The target is an anti-sigma factor antagonist from Actinomycetes: MKQLQQRTTYVQSIPVVSLSGEIDMMSSAPVTSNLAALLDRKPPALVVDLREVRFFGSGGIRTLVETQNTADELGVRFGVVSDSRIVLRPLQMTAVDQLLLIFGSVDNAVTALANTR

The starting binder is a nanobody (VHH): EVQLVESGGGVVQPGGSLRLSCAASGFTSGIYIDYWYRQAAGIERELIAYILEGGFSRYVDSVKGRFTISRDNSENTMYLQMNSLRAEDTGLYYCARLTLTDEDLPSDDEDNRHWGQGTLVTVSS

Backbone model:
């Protein structure tokens, strides 16, 4: 059975949460909780790396939008990394992608978000 | 069967305010994303804001701080409060709704949003 795994690393003091496996309604709640906890520390920014995700459903969409709202409330910039259709297509079909910062690589996300403001 | 009806459009001077409503009927229970789009003459319909269940909302930069999207689930109605209106805000305003499912999202080739008929907002001195 494929399960979602989370791993947090730090790049230039920015937490980068790398997810692998499947994000659905059951698996997304622990991710949402982890991201909220990281945001509560008010890091310079937060990055979620979805390049190893093999399924991304409505639970994943809710997690990203909720996390972006929390990030806005706390003044923390939030970036999403994906280069695959598995994640990008659901975001495009719901228009959620139009109001998120989406990058093709962790390096691009960190570079953009580490700049001031 | 399913229906979205916008109301609240009108003529207003720059700096004025309007509140748009979008009444939904005929939808079965579900998780929804509700949207406001606008269309100025001669251009494509553009997204201005969306709101998910739980009140999580996002706005395009051009309206952030001036417009507020909200939803009243007990009245099955979505609102757009528009303040500090500018001539560039003139256009036809549409509400839309997309139903989310837990398993699959709609295919690439379909527009699965339900659309209202639009309400006209004119900002003119």
């Amino acid at each position: 059975m494929k399960q979602l795994q989370q791993r947090t690393t730090y790049v230039q003091s920015i937490p980068v949460v790398s997810l692998s496996g499947e994000i659905d309604m059951m698996s997304s709640a622990p991710v949402t909780s982890n991201l909220a906890a990281l945001l509560d520390r008010k890091p310079p920014a937060l990055v979620v790396d979805l390049r190893e995700v093999r399924f991304f459903g409505s639970g994943g969409i809710r997690t990203l939008v909720e996390t972006q709202n929390t990030a806005d409330e706390l003044g923390v910039r939030f970036g999403v990394v994906s280069d695959s259709r598995i994640v990008l297509r659901p975001l495009q079909m719901t228009a959620v992608d139009q109001l998120l910062l989406i990058f093709g690589s962790v390096d691009n996300a960190v570079t953009a978000l580490a700049n001031t403001r | 069967e399913v229906q979205l009806v916008e109301s609240g459009g009108g003529v207003v001077q720059p700096g004025g305010s309007l509140r748009l409503s979008c009444a939904a009927s005929g939808f079965t229970s579900g998780i929804y994303i509700d949207y406001w789009y606008r269309q100025a003459a001669g251009i494509e319909r553009e997204l201005i804001a969306y709101i998910l269940e739980g009140g999580f909302s996002r706005y395009v930069d051009s309206v952030k701080g001036r417009f507020t999207i909200s939803r009243d689930n007990s009245e099955n109605t979505m609102y757009l409060q528009m303040n500090s209106l500018r001539a560039e805000d003139t256009g036809l305003y549409y509400c839309a709704r997309l139903t989310l499912t837990d398993e699959d999202l709609p295919s690439d080739d379909e527009d699965n949003r339900h659309w209202g008929q639009g309400t006209l907002v004119t900002v003119s001195s």

Residues are numbered sequentially along each chain, not by an antibody scheme. All structures and binding outcomes here come from computation, and none has been measured.

The site is mostly helical. The nanobody's CDR2 lies along target residues Arg62 to Asp72 and reaches the hydrophobic Val96 and Leu99. CDR1 and the beginning of CDR3 meet at target Thr94, and the rest of CDR3 extends toward target Ser58, Arg85, Arg89, Pro90 and Met93. Each variant is compared with the reference, the best design so far, which is initially the starting binder.

F56L, in CDR2, gives a large predicted gain. The binder's phenylalanine rests against target Glu66 and Asn69, whereas leucine keeps Glu66 and trades Asn69 for Arg62 and Val65. Binder Glu53 also adds a backbone hydrogen bond to target Arg62. The smaller, branched side chain probably fits this helix face better than a flat ring. This variant becomes the reference.

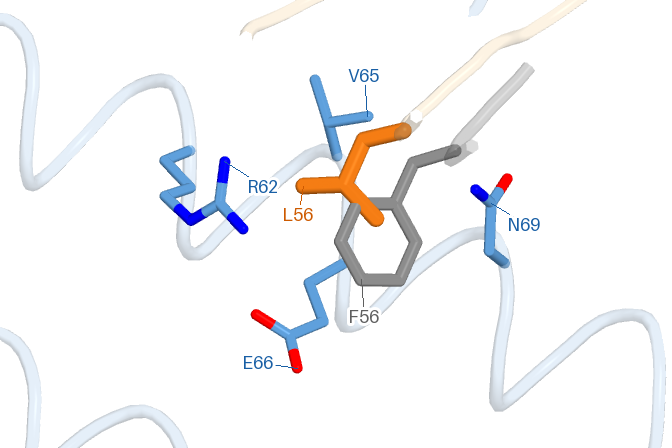
F56L beside target Arg62, Val65, Glu66 and Asn69, with the old side chain in gray, the new one in orange and target residues in blue. Throughout, dashed lines are the polar contacts of just the one model drawn; the text follows the consensus of the predictions, so the two can differ.

Y59L, further along CDR2, ranks far lower and is not kept. The tyrosine only grazes target Leu99, and leucine has no consistent partner. Elsewhere, binder Leu47 loses target Gln98, binder Tyr50 loses target Val96, and the new Glu53 hydrogen bond disappears. Binder Leu105 picks up target Ser58, while binder Asp102 comes against the similarly charged target Asp24. The loss may reflect this wider shift, since the local contact explains little.

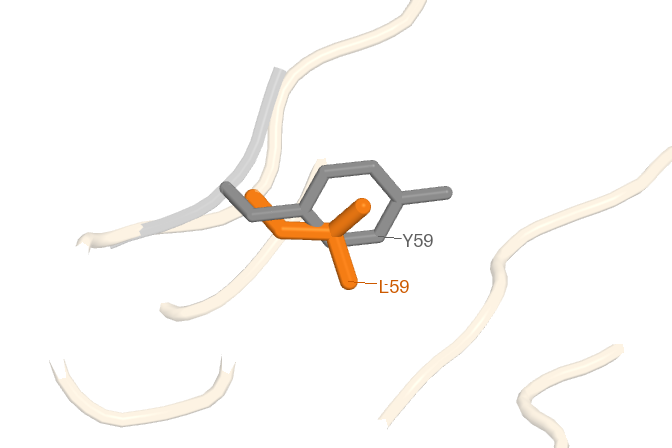
Y59L, with the old binder laid onto the new pose and no target residue near enough to draw.

Y50D brings a large predicted loss. In the reference, this CDR2 tyrosine covers target Val65, Val96 and Leu99. With aspartate, the complex has no reliable pose, so there are no new contacts to read. A short, charged side chain is likely a poor partner for a hydrophobic patch, where it would shed water without compensation. Tyr50 stays.

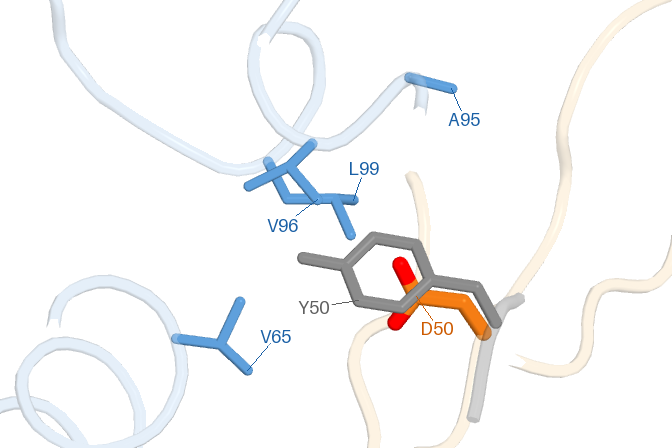
Y50D with target Val65, Ala95, Val96 and Leu99.

L98A, at the beginning of CDR3, also ranks far lower. Alanine still touches target Thr94, as leucine does, but binder Arg113 loses its hydrogen bond to the backbone of target Met93, and binder Leu56 loses target Arg62. Leucine's bulk may fill space and support its neighbors in a way that a methyl group cannot. The reference is unchanged.

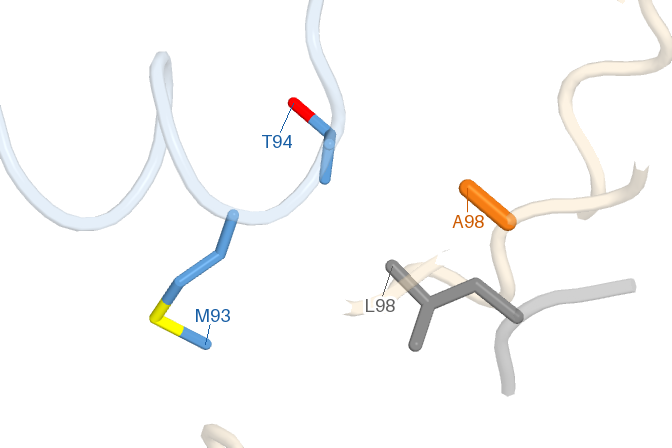
L98A next to target Met93 and Thr94.

P106Q, in the middle of CDR3, yields a predicted gain. Proline lies against target Met93, while glutamine only brushes target Phe56, and the neighboring binder Leu105 gains target Gly57. So faint a glutamine contact hardly explains the result; removing proline's backbone constraint may let the loop settle differently. P106Q joins F56L in the reference.

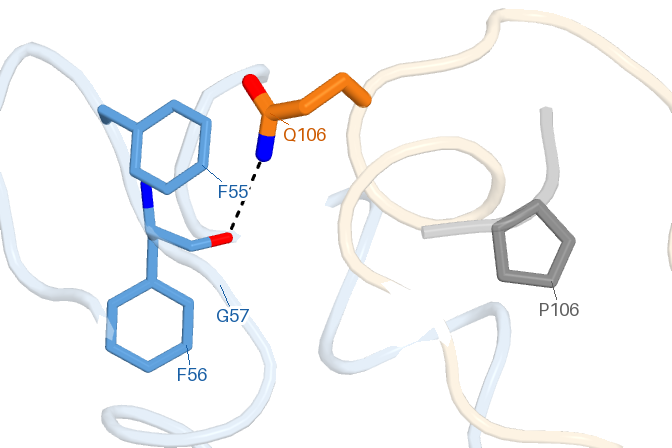
P106Q near target Phe55, Phe56 and Gly57, with the old binder laid onto the new pose.

E53D leaves the ranking about where it is. In the current reference, this CDR2 residue bonds to target Arg62 through its backbone, and aspartate does the same. A backbone interaction plausibly depends little on side-chain length. Glu53 is retained.

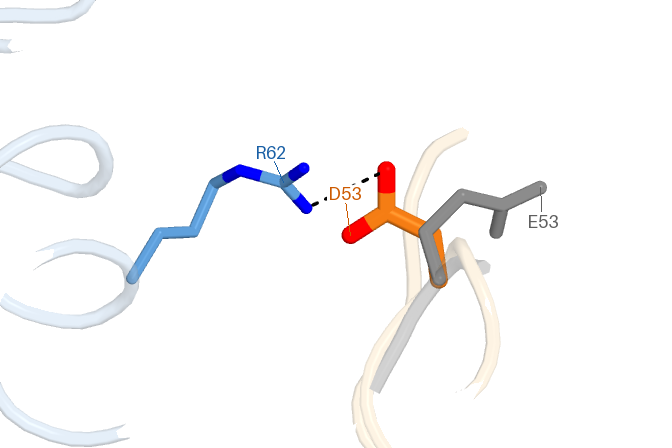
E53D beside target Arg62.

With L100F, in CDR3, the design ranks higher. Leucine contacts target Ser58, but phenylalanine rests on target Thr94. Binder Ile31 now meets Ser58, and binder Leu105 adds target Ile61. The larger ring seems to join the packing around Thr94 while letting other residues close in. The reference now carries F56L+L100F+P106Q.

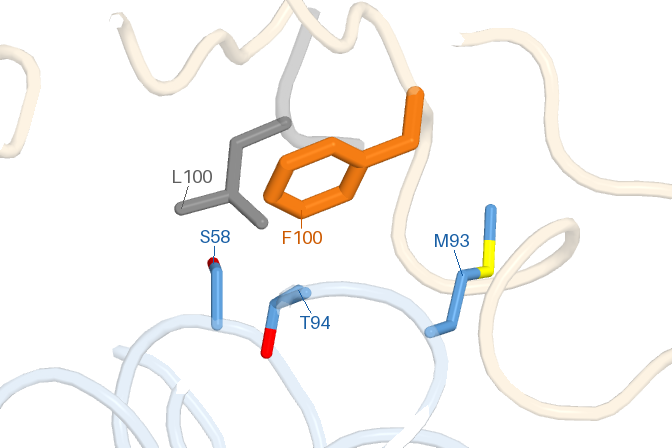
L100F with target Ser58, Met93 and Thr94.

D102R reverses a charge in CDR3 and produces a predicted loss. Aspartate nestles against target Phe55 and Gly57 and forms hydrogen bonds with both the backbone and the side chain of target Ser58. Arginine keeps only Phe55. A compact carboxylate can accept bonds from an amide and a hydroxyl, a job that arginine's long, donating side chain presumably cannot take over. Asp102 stays.

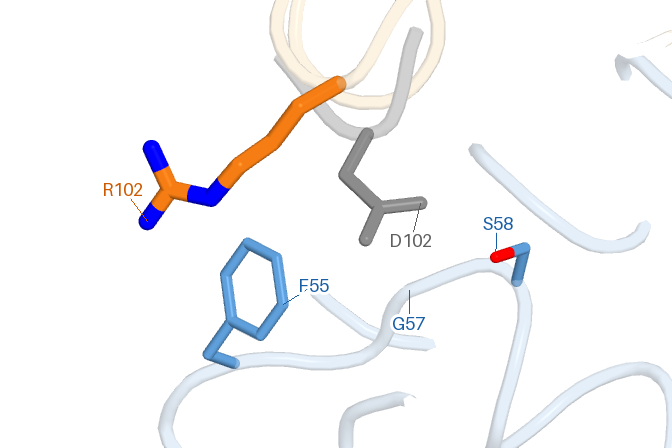
D102R beside target Phe55, Gly57 and Ser58.

S107D, also in CDR3, makes no appreciable difference to the prediction. Serine's backbone bonds to target Arg89, which aspartate scarcely reaches. Binder Asp108 gains a backbone bond to that arginine as binder Asp109 loses one, and binder Leu52 slips off target Arg62. Another negative charge near the target's arginines apparently just redistributes contacts, and the mutation is not adopted.

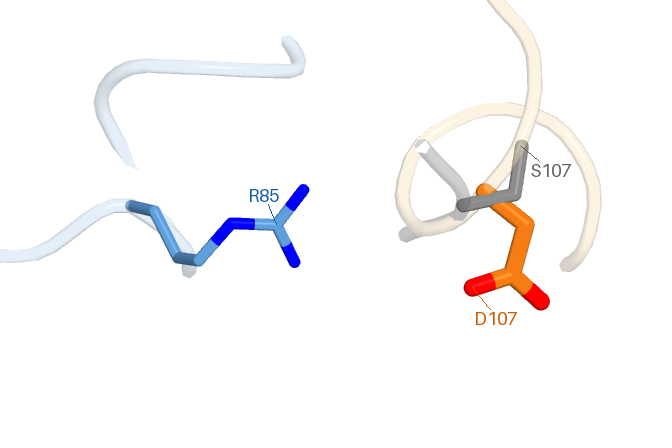
S107D with target Arg85.

Y59L, now made in the reference that includes P106Q and L100F, ranks about level with it. Tyrosine and leucine both skim target Leu99, and binder Val60 gains a contact there. The contrast with the earlier large loss suggests that this mutation's effect depends on the surrounding design or its modelled pose. It is not carried forward.

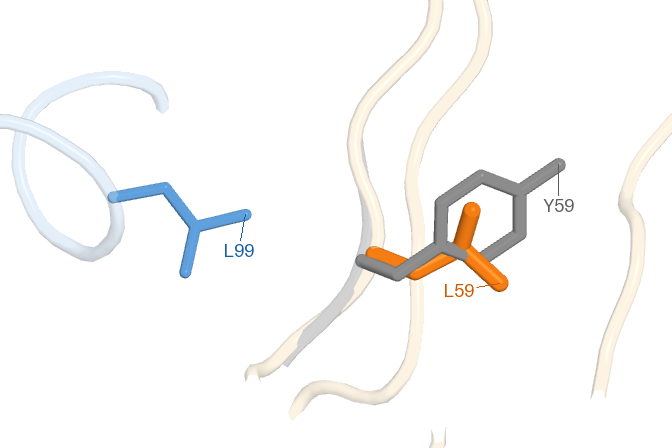
Y59L beside target Leu99.

R113F, near the end of CDR3, is neutral in the ranking. Arginine's hydrogen bond to the backbone of target Met93 gives way to a glancing touch from phenylalanine, while binder Leu105 gains packing against Met93. Either the bond contributes little or the new packing offsets its loss. The reference keeps Arg113.

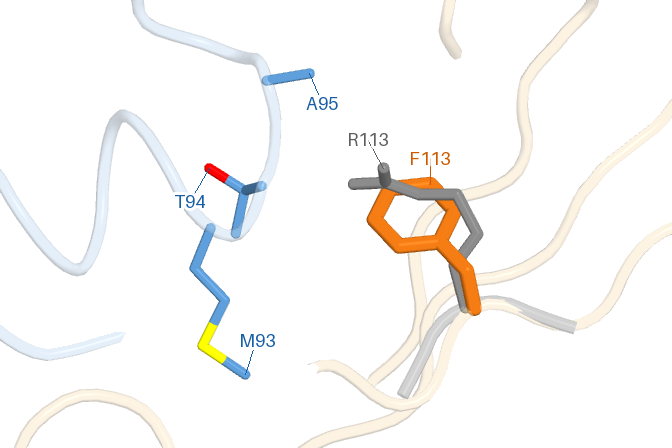
R113F near target Met93, Thr94 and Ala95.

Y59N gives neither a predicted gain nor a loss. The small, polar asparagine makes only marginal contact with target Leu99, just as tyrosine does. This fits a position at the rim of the interface, and the reference stands.

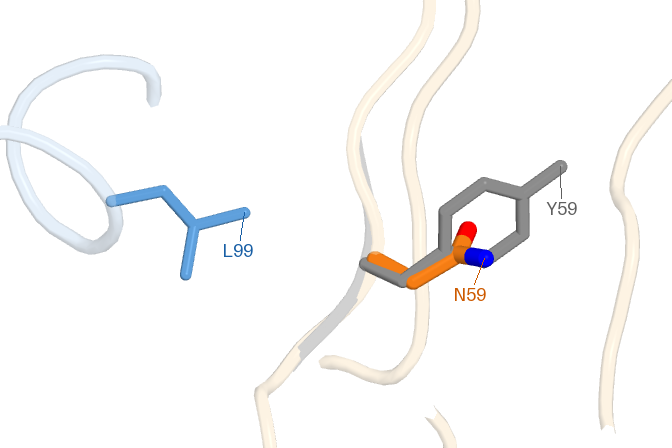
Y59N beside target Leu99.

A large predicted loss follows from Q106R. In the current reference, glutamine lies against target Phe55 and forms a hydrogen bond with the backbone of target Phe56. Arginine keeps the packing but not the bond. Binder Leu52 and Leu56 both lose target Val65, and binder Asp102 loses target Gly57. A salt bridge from binder Glu53 to target Arg62 and a contact from binder Leu105 to target Ser58 do not make up the difference. The neutral amide seems to fit this target loop better than a longer, charged group, so Gln106 remains.

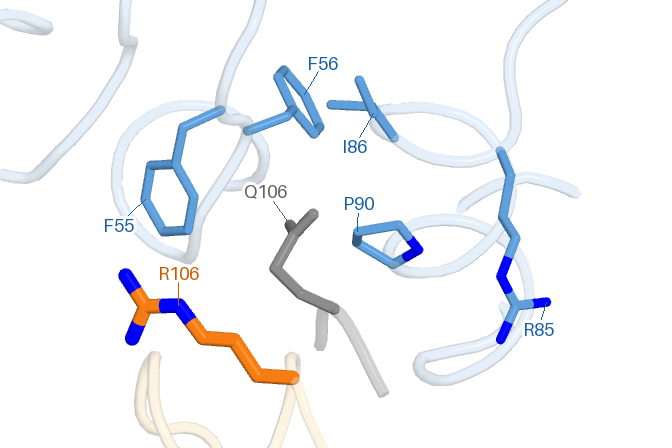
Q106R with target Phe55, Phe56, Arg85, Ile86 and Pro90.

L105A ranks far lower than the reference. This CDR3 leucine spans target Gly57, Ile61 and Pro90, whereas alanine touches only target Phe55. Binder Phe100 picks up target Ser58, Pro90 and Met93, perhaps moving into the vacated space. In CDR2, Leu56 and Arg58 lose target Val65, and Arg58 also loses its hydrogen bond to target Asn69. Leucine appears to be an anchor whose removal is felt across the interface, and it is retained.

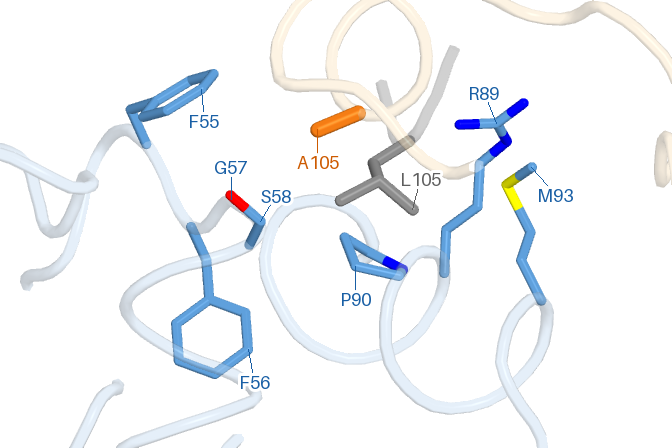
L105A among target Phe55, Phe56, Gly57, Ser58, Arg89, Pro90 and Met93.

Y59F leaves the prediction essentially unchanged. With or without its hydroxyl, the ring only grazes target Leu99, in keeping with the tolerance for leucine and asparagine in this reference. The mutation is not kept.

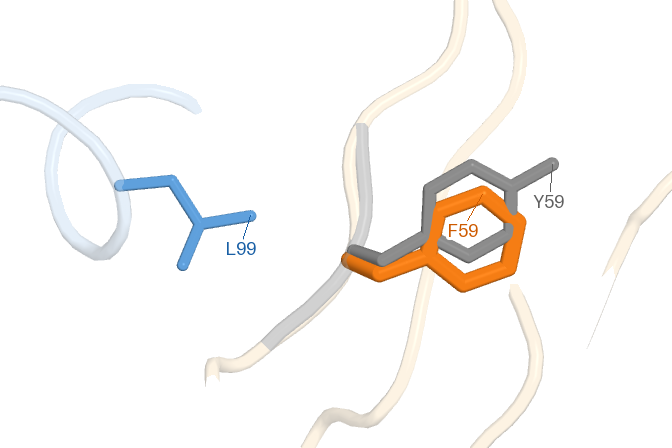
Y59F beside target Leu99.

The best design overall is F56L+L100F+P106Q, which ranks far higher than the start and has a confidently predicted interface: EVQLVESGGGVVQPGGSLRLSCAASGFTSGIYIDYWYRQAAGIERELIAYILEGGLSRYVDSVKGRFTISRDNSENTMYLQMNSLRAEDTGLYYCARLTFTDEDLQSDDEDNRHWGQGTLVTVSS

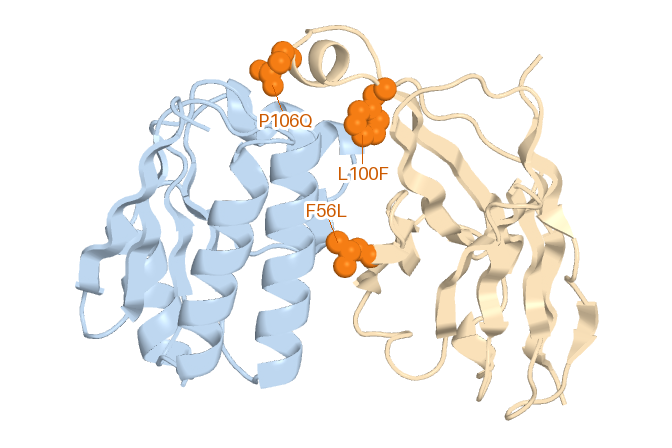
The whole final complex, with the target in pale blue, the binder in pale orange and the side chains that differ from the start as orange spheres.

Against this target, the predictions favor well-fitted hydrophobic side chains in both CDR2 and CDR3. In CDR2, that means the ring of Tyr50 over target Val65, Val96 and Leu99, and leucine in preference to phenylalanine at position 56, against target Val65 and Glu66. In CDR3, it means the bulk of Leu98 and Phe100 around target Thr94, with Leu105 reaching across target Gly57, Ile61 and Pro90.

Along the target stretch from Phe55 to Ser58, the predictions favor polar side chains that can bond to the backbone: aspartate at binder position 102 and glutamine at 106. They disfavor arginine at either place, aspartate at 50, and trimming the leucine at 98 or 105 to alanine. Binder positions 53, 107 and 113 tolerate the substitutions tried but offer no predicted gain. The same holds for position 59 once Phe100 and Gln106 are present, although leucine there brings a large predicted loss in the earlier design without them.